Interviewer: The site on this Vibrio NAD-dependent epimerase/dehydratase family protein mixes greasy helix surfaces, strand backbone and charged side chains. How does a nanobody satisfy all three?

The target: MKKVLVLGASGYVGSQLLPLLLEQGYQVTAAARHIDYLKARTEPHENLSLEYLDLADQVATQALVPDFDLIFFLVHGCSGIVN

The starting nanobody, numbered sequentially rather than by an antibody scheme: DVQLVESGGGLVQAGGSLRLSCAASGFTISDYRMYWGRQAPGKGREWVSGISRDLDTPAYASSVKGRFTISRDNAKNTLYLQMNNLKPEDTALYYCVKSGVYYLKNSRSDSPHPYWGQGTQVTVSS

A model of the two together, with the target as the first chain:
């Protein structure tokens, strides 16, 4: 089973991409800065994991990437950032 | 409650070896992605090596590949970094890092941010 990472997953593109990847049988990790917002927009799935990631933290990003066979890099920064 | 205690650093001559240890408490290291970072004098932090939680698969920065080996002992809740053929440019403060939590099937979350230990100094003389 291929492992997929979706970076910047809290936007509209991420919310539409996650169900499609899960339907294809991938093991999916969705990473976002605003984890509570991502959780609210995401239906639980046995093959889905959510993880906090601030993409500006280059060390944390480099630590995460090697675990995955496929990476979707979504560069939308406008989805649900709340102070 | 979460604690990462690095040890095994020291002064070593170029070409030498050191083994770093990271004793973890307050969590189970096999539940998380674990990695080593370092910070050389006057430089930003750099990712060195990591290990996945489920496949036990190591990964390395290009500057250390072939010389460093990451491993863990889940029974001792301890992460290791074996450093061979050390070079002066490996001189840095080395940190053990716990990744943020996974949300896997109703999993609990206690902290979303990476946790960095205090670090252990490695100094390589020429």

Designer: In the starting model, binder Arg33 forms salt bridges with target Glu51 and Asp67. Binder Tyr35 and Trp47 cover the target helix around Val59 and Ala63, while CDR3 reaches target Glu46 and Tyr52. All structures and binding effects here are computed and would need experimental confirmation.

Interviewer: In CDR3, Tyr102 only grazes target Ser49 and Leu50. Does Tyr102Leu cost us binding?

Designer: No, it is predicted to gain, and we keep it. Leu102 nestles against target Lys39 and Leu50 and makes a backbone hydrogen bond with Leu50. Binder Pro112 gains another with target Tyr52. The smaller side chain probably lets the loop settle against the strand.

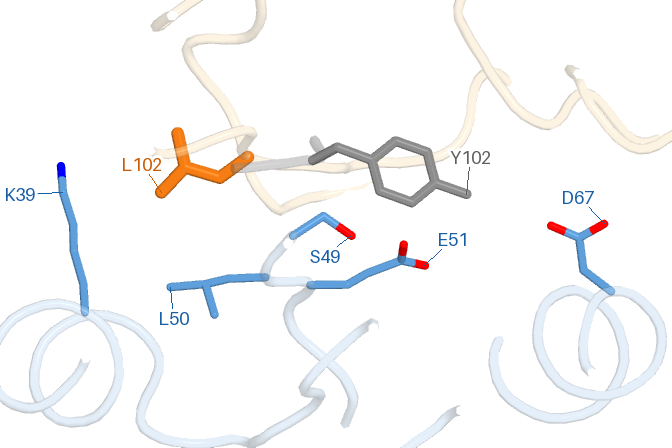
Tyr102Leu near target Lys39 and Leu50, with the old side chain gray, the new one orange and target residues blue. In every panel, a dashed line is a polar contact in that particular model; the text counts only contacts that most of the models share.

Interviewer: Binder Ser52 brushes target Asp67, Leu104 lies against Lys39, Thr42, Pro44 and Leu50, and Lys105 against Pro44, His45 and Glu46. What do you expect from Ser52Asn+Leu104His+Lys105Thr?

Designer: Likely weaker binding than the best design so far. Asn52 hydrogen-bonds to target Asp67 and His104 to the Leu48 backbone, but the leucine's packing disappears and Thr105 finds no partner. The polar gains apparently cannot cover those losses.

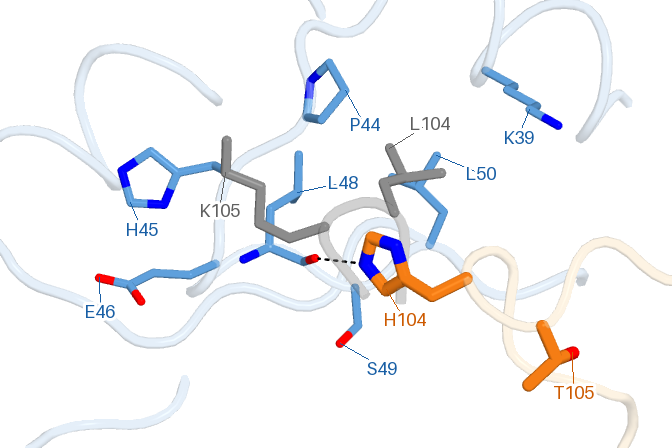
Leu104His+Lys105Thr near target Pro44, His45 and Leu48.

Interviewer: Starting from the same Leu104 and Lys105, with His113 resting on target Tyr52, would Leu104Met+Lys105Gly+His113Tyr bind better or worse?

Designer: Better, by prediction, so all three stay. Met104 contacts target Lys39, Leu48 and Leu50, and its backbone bonds to His45 and Leu48. Gly105 also bonds to the His45 backbone, and Tyr113 still meets Tyr52. Flexible methionine and glycine may allow a closer approach, though the credit is shared.

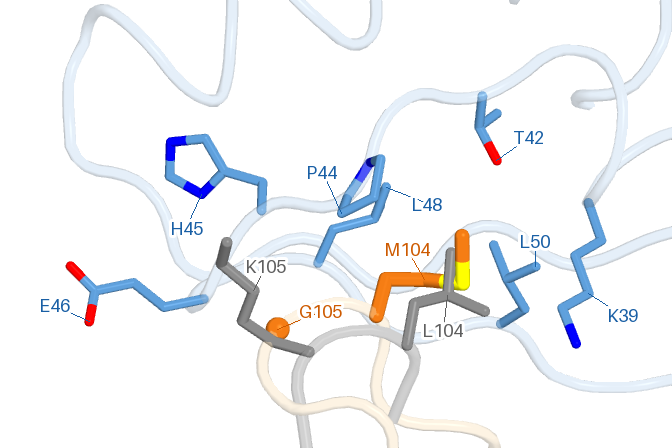
Leu104Met+Lys105Gly near target His45, Leu48 and Leu50.

Interviewer: Leu102 holds target Lys39 and Leu50, Tyr103 touches Ser49, and Tyr113 touches Tyr52. Is binding impaired by Leu102Arg+Tyr103Gly+Tyr113Val?

Designer: Yes, severely in the prediction. The nanobody sits differently, Arg102 loses the backbone bond, Gly103 hardly reaches the target and Val113 lets go. Stripping hydrophobic surface while adding positive charge near target Lys39 probably unseats the loop.

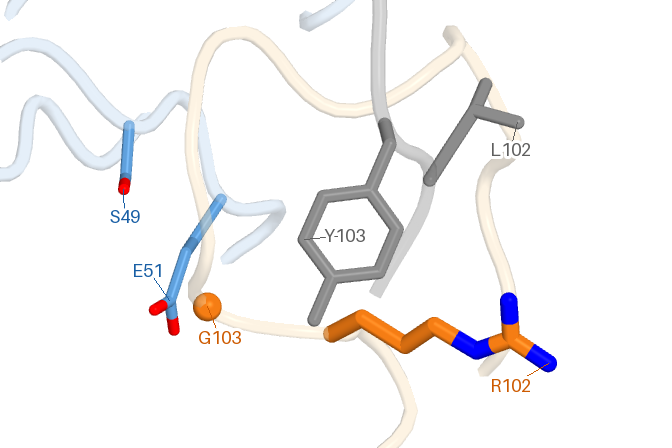
Leu102Arg+Tyr103Gly near target Ser49 and Glu51, with the old binder laid onto the new pose.

Interviewer: Leu55, in CDR2, has no lasting target contact. Does Leu55Pro cost anything?

Designer: No, predicted binding holds, but without a gain we keep leucine. Proline makes no contact either. Target Lys3 trades its salt bridge with binder Asp54 for a hydrogen bond to the binder's Arg53 backbone, apparently an even exchange.

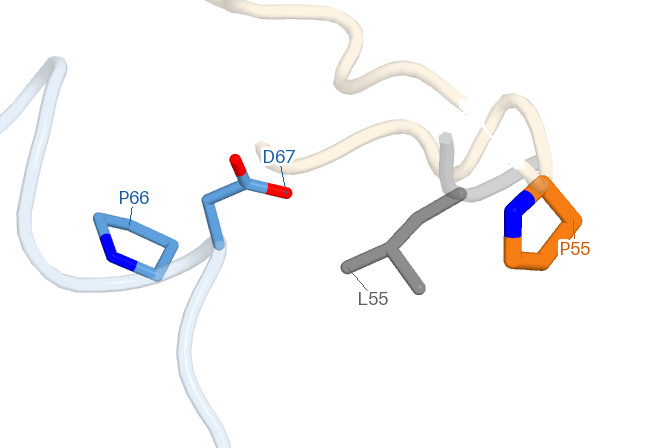
Leu55Pro near target Pro66 and Asp67.

Interviewer: Tyr35 covers target Val59 and Ala63, and Val101 skims Ser49 and Leu50. What is expected of Tyr35Phe+Val101Tyr?

Designer: Binding is likely impaired. Phe35 keeps the helix contacts. Tyr101 takes over target Ser49 from binder Tyr103, which turns to Glu46, and Met104 leaves target Lys39. The added ring may crowd CDR3, though the missing hydroxyl at 35 could also matter.

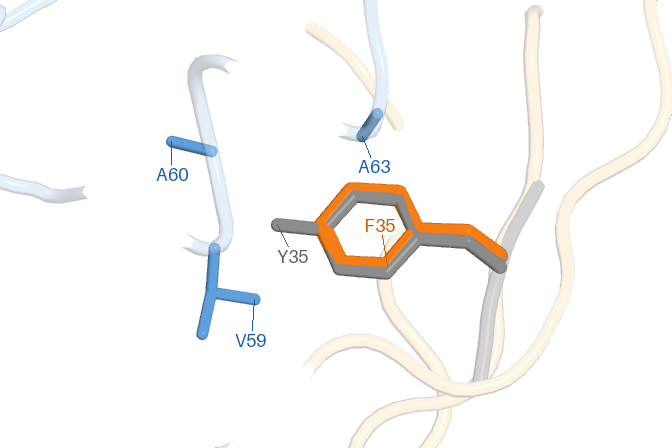
Tyr35Phe near target Val59, Ala60 and Ala63.

Interviewer: Gly100 just reaches target Glu51, and Leu102 sits against Lys39 and Leu50. Would Gly100Ala+Leu102Phe be better or worse?

Designer: Far worse, the model says. Both positions keep their contacts, but Met104 loses its bond to target His45 and Pro112 leaves Glu51. Extra bulk may distort the loop, although these changes hardly explain so large a drop.

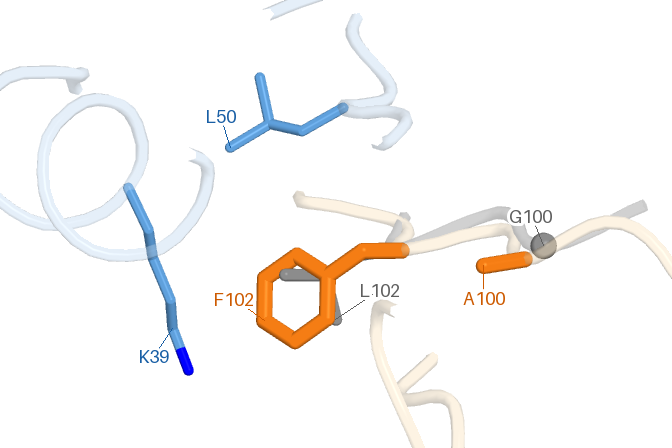
Gly100Ala+Leu102Phe near target Lys39 and Leu50.

Interviewer: Tyr35 meets the helix, Gly105 bonds to target His45, and Pro112 touches Ile35 and Glu51 while bonding to Tyr52. Does Tyr35Phe+Gly105His+Pro112Ile impair binding?

Designer: Yes, by prediction. Phe35 holds its contacts, His105 touches target Glu46, and Ile112 retains only Ile35. The backbone bonds from binder 104, 105 and 112 vanish, though Gly100 picks up one with target Tyr52. Glycine and proline probably help set the loop's shape.

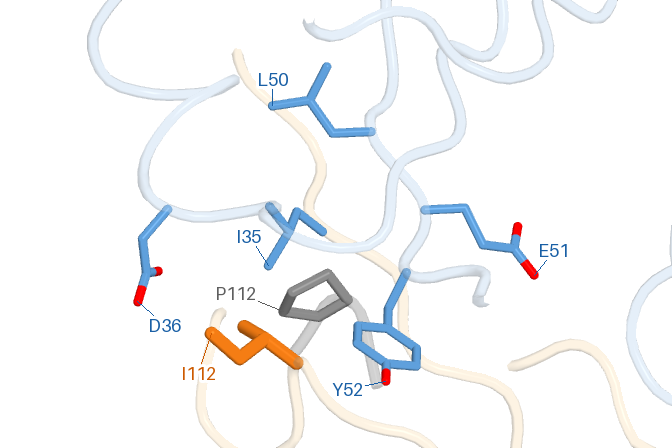
Pro112Ile near target Ile35, Glu51 and Tyr52.

Interviewer: Arg33, in CDR1, bridges target Glu51 and Asp67 and leans on Leu64, while Gly105 bonds to His45. Does Arg33Phe+Gly105Ser cost us?

Designer: Yes, predicted binding falls sharply. The model cannot place the nanobody reliably, so there are no contacts to read. Phenylalanine cannot pair with carboxylates, a plausible cause, but serine may contribute.

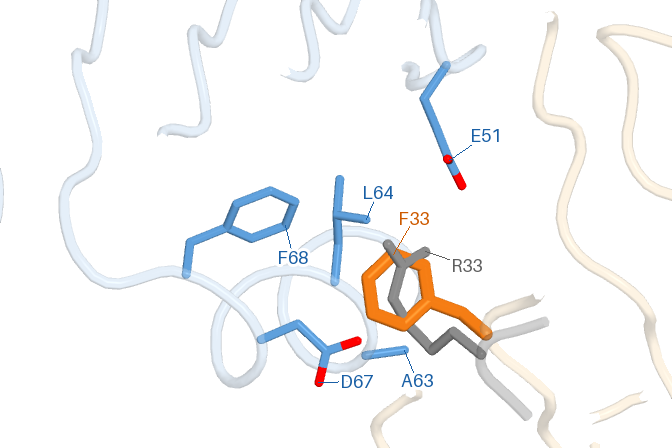
Arg33Phe near target Glu51, Leu64 and Asp67.

Interviewer: Asp56 in CDR2 has no steady partner, and Tyr103 rests on target Ser49. What is the forecast for Asp56Gly+Tyr103Lys?

Designer: Likely improved, and both carry forward. Gly56 makes no contact, and Lys103 only brushes target Leu48 and Ser49. Elsewhere, binder Trp47 leaves target Gln62 and Ala63 to hydrogen-bond with Asp57, and Tyr35 gains Ala60. A more positive binder may suit this acidic surface, but the mutated residues' own contacts don't explain the gain.

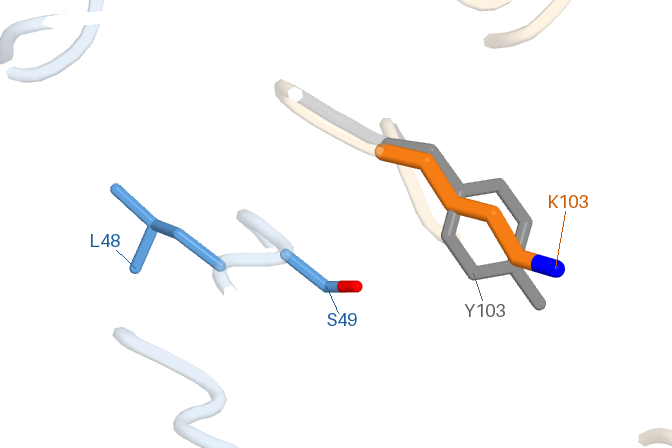
Tyr103Lys near target Leu48 and Ser49.

Interviewer: Met104 now spans target Lys39, Thr42, Pro44, Leu48 and Leu50, bonding to the His45 and Leu48 backbone, with Gly105 also holding His45. Would Met104Leu+Gly105Asp bind better or worse?

Designer: Much worse, as modelled. Leu104 keeps most of the packing, but both positions lose their backbone bonds, and Trp47 loses target Asp57. Branching at 104 may hold the loop away, and aspartate brings negative charge near target Glu46.

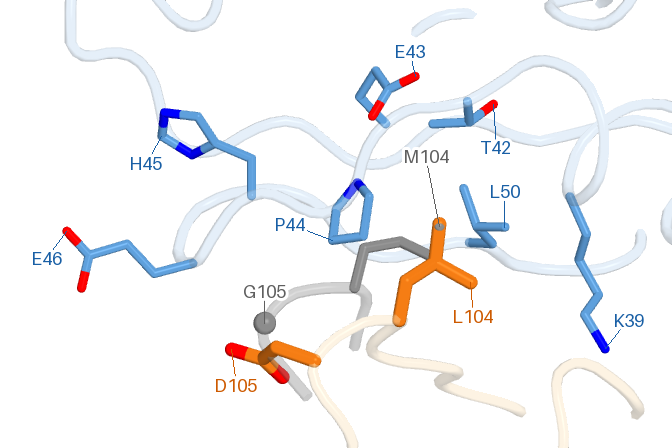
Met104Leu+Gly105Asp near target Pro44, His45 and Glu46.

Interviewer: With Arg33 bridging target Glu51 and Asp67, and Gly105 bonded to His45, is binding impaired by Arg33His+Gly105Phe?

Designer: Yes, heavily in the prediction. His33 touches target Leu64 and Asp67 without salt bridges, Phe105 scarcely makes contact, and Met104 loses its backbone bonds. New CDR2 hydrogen bonds to Asp67 apparently cannot offset weakening both regions.

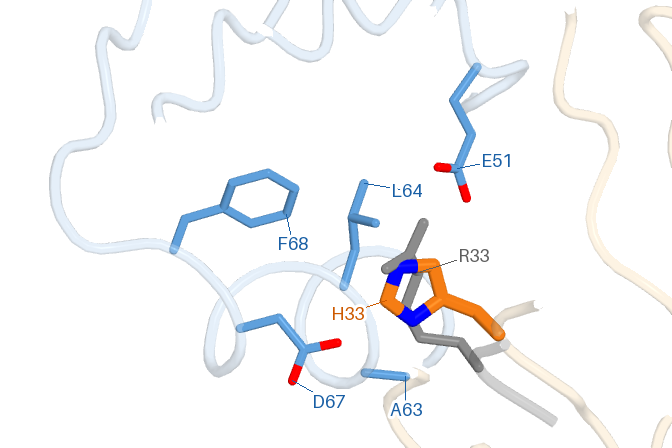
Arg33His near target Glu51, Leu64 and Asp67.

Interviewer: Asp31, in CDR1, has no stable target contact. Is there a cost to Asp31Ser?

Designer: No, predicted binding is about level, and we leave aspartate. Serine is equally unengaged, and only minor contacts change elsewhere. This position seems too distant to matter much.

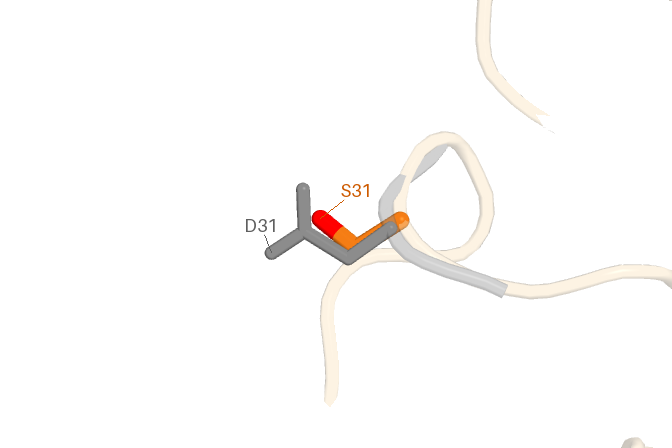
Asp31Ser, with no target residue close enough to draw.

Interviewer: Binder Ser52 now rests on target Pro66, and Leu102 holds Lys39 and Leu50. What do you expect from Ser52Asn+Leu102Pro?

Designer: Likely far weaker binding, with no trustworthy arrangement of the complex. Proline lacks an amide hydrogen and restricts the backbone, so it could break the pairing with target Leu50. Asparagine's share is unresolved.

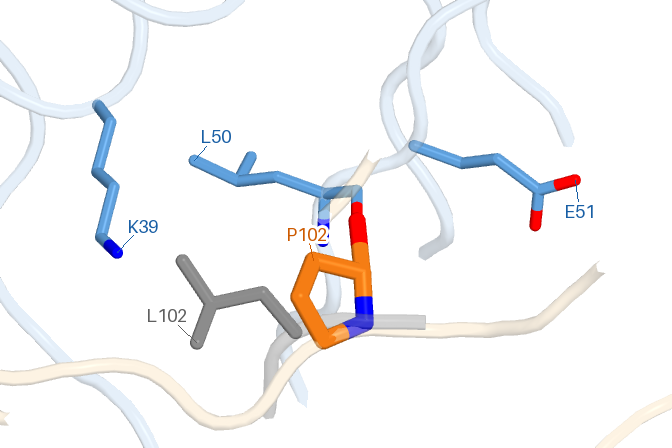
Leu102Pro near target Lys39, Leu50 and Glu51.

Interviewer: Ser52 touches target Pro66, and Met104 fills the patch from Lys39 to Leu50. Would Ser52Thr+Met104Leu do better or worse?

Designer: Far worse, by prediction. Thr52 contacts target Asp67 instead, and Trp47 loses Asp57. Leu104 gives up Lys39, Leu48 and its backbone bonds even with Gly105 present. That suggests unbranched methionine fits better, though threonine changes alongside it.

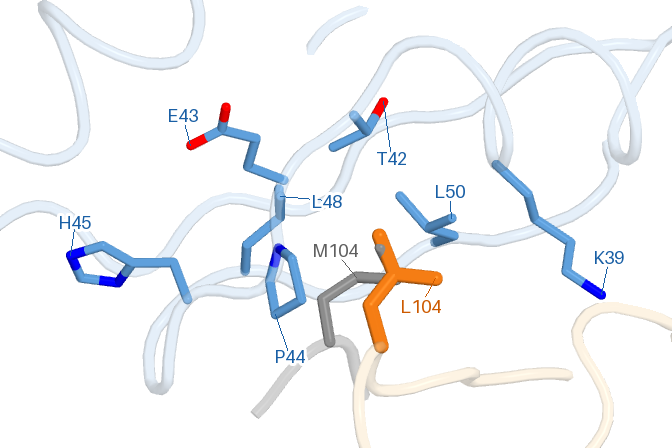
Met104Leu near target Lys39, His45 and Leu48.

Interviewer: Leu102 grips target Lys39 and Leu50, while Pro112 touches Ile35 and Glu51 and bonds to Tyr52. Does Leu102Met+Pro112Val impair binding?

Designer: Yes, the model predicts a loss. Met102 keeps its backbone bond but loses side-chain contact with target Leu50. Val112 keeps its packing but loses the Tyr52 bond, and Met104 slips off Lys39 and Pro44. Shape seems to matter beyond hydrophobicity.

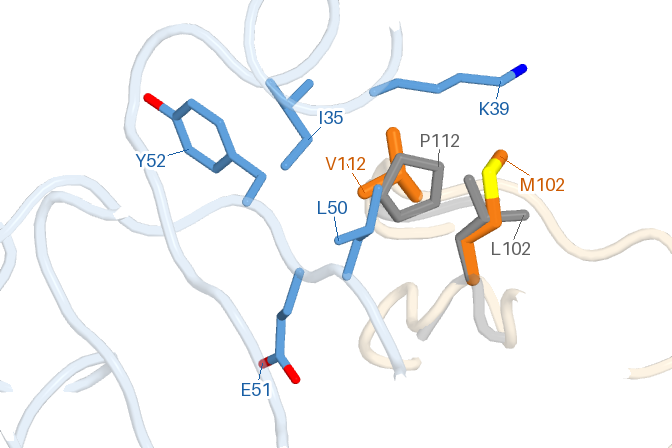
Leu102Met+Pro112Val near target Ile35, Leu50 and Tyr52.

Interviewer: Arg33 pairs with target Glu51 and Asp67, and Leu55 grazes Asp67. Does Arg33Lys+Leu55Tyr cost us?

Designer: Yes, a large predicted loss. Lys33 keeps target Asp67 and bonds to the Ala63 backbone, but drops Glu51. Tyr55 finds no partner, and Trp47 loses Asp57. Arginine's broad guanidinium group probably spans the acids as lysine cannot, though this step doesn't isolate it.

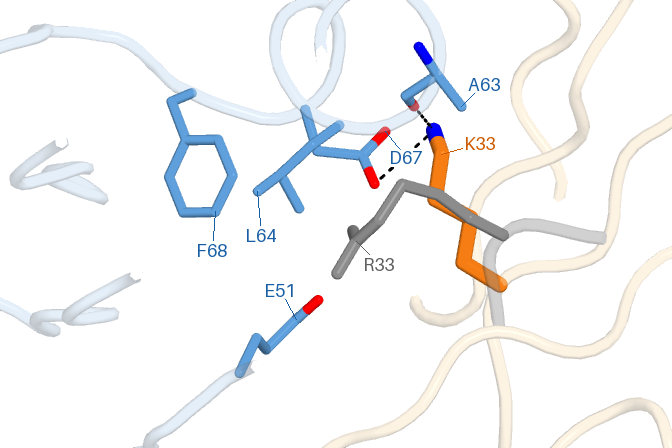
Arg33Lys near target Glu51, Ala63 and Asp67.

Interviewer: Which design comes out best?

Designer: The one carrying Asp56Gly+Tyr102Leu+Tyr103Lys+Leu104Met+Lys105Gly+His113Tyr. It is predicted to bind far better than the start, with a confidently modelled interface.

Its sequence: DVQLVESGGGLVQAGGSLRLSCAASGFTISDYRMYWGRQAPGKGREWVSGISRDLGTPAYASSVKGRFTISRDNAKNTLYLQMNNLKPEDTALYYCVKSGVLKMGNSRSDSPYPYWGQGTQVTVSS

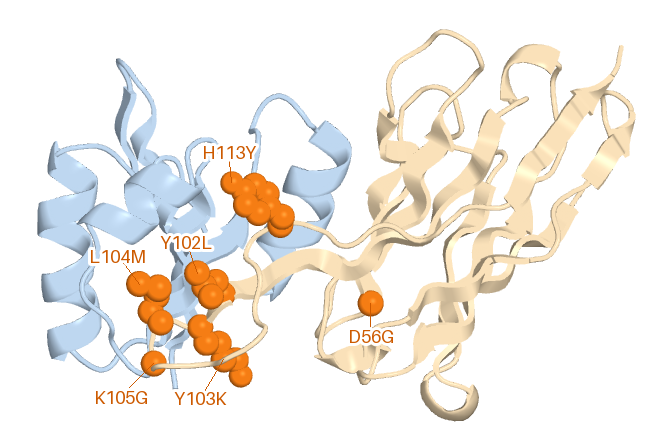
The final complex, target pale blue and binder pale orange, with side chains that differ from the start as orange spheres.

Interviewer: So what does this target want from a binder?

Designer: The predictions favor a CDR3 that pairs its backbone with target His45, Leu48, Leu50 and Tyr52. That goes with compact, hydrophobic leucine at binder position 102, flexible methionine at 104, glycine at 105 and proline at 112, plus an aromatic ring at 113 against target Tyr52. They also favor arginine at 33 between target Glu51 and Asp67, with binder Tyr35 and Trp47 covering the helix around target Ala60.

Binder positions 31 and 55 tolerate the single mutations tried. The models disfavor designs that replace Arg33, put rings or charge at 102, return branching to 104, or give up Gly105 or Pro112. Most of those warnings come from combined mutations, so Leu102 over tyrosine is the only gain traced to a single residue.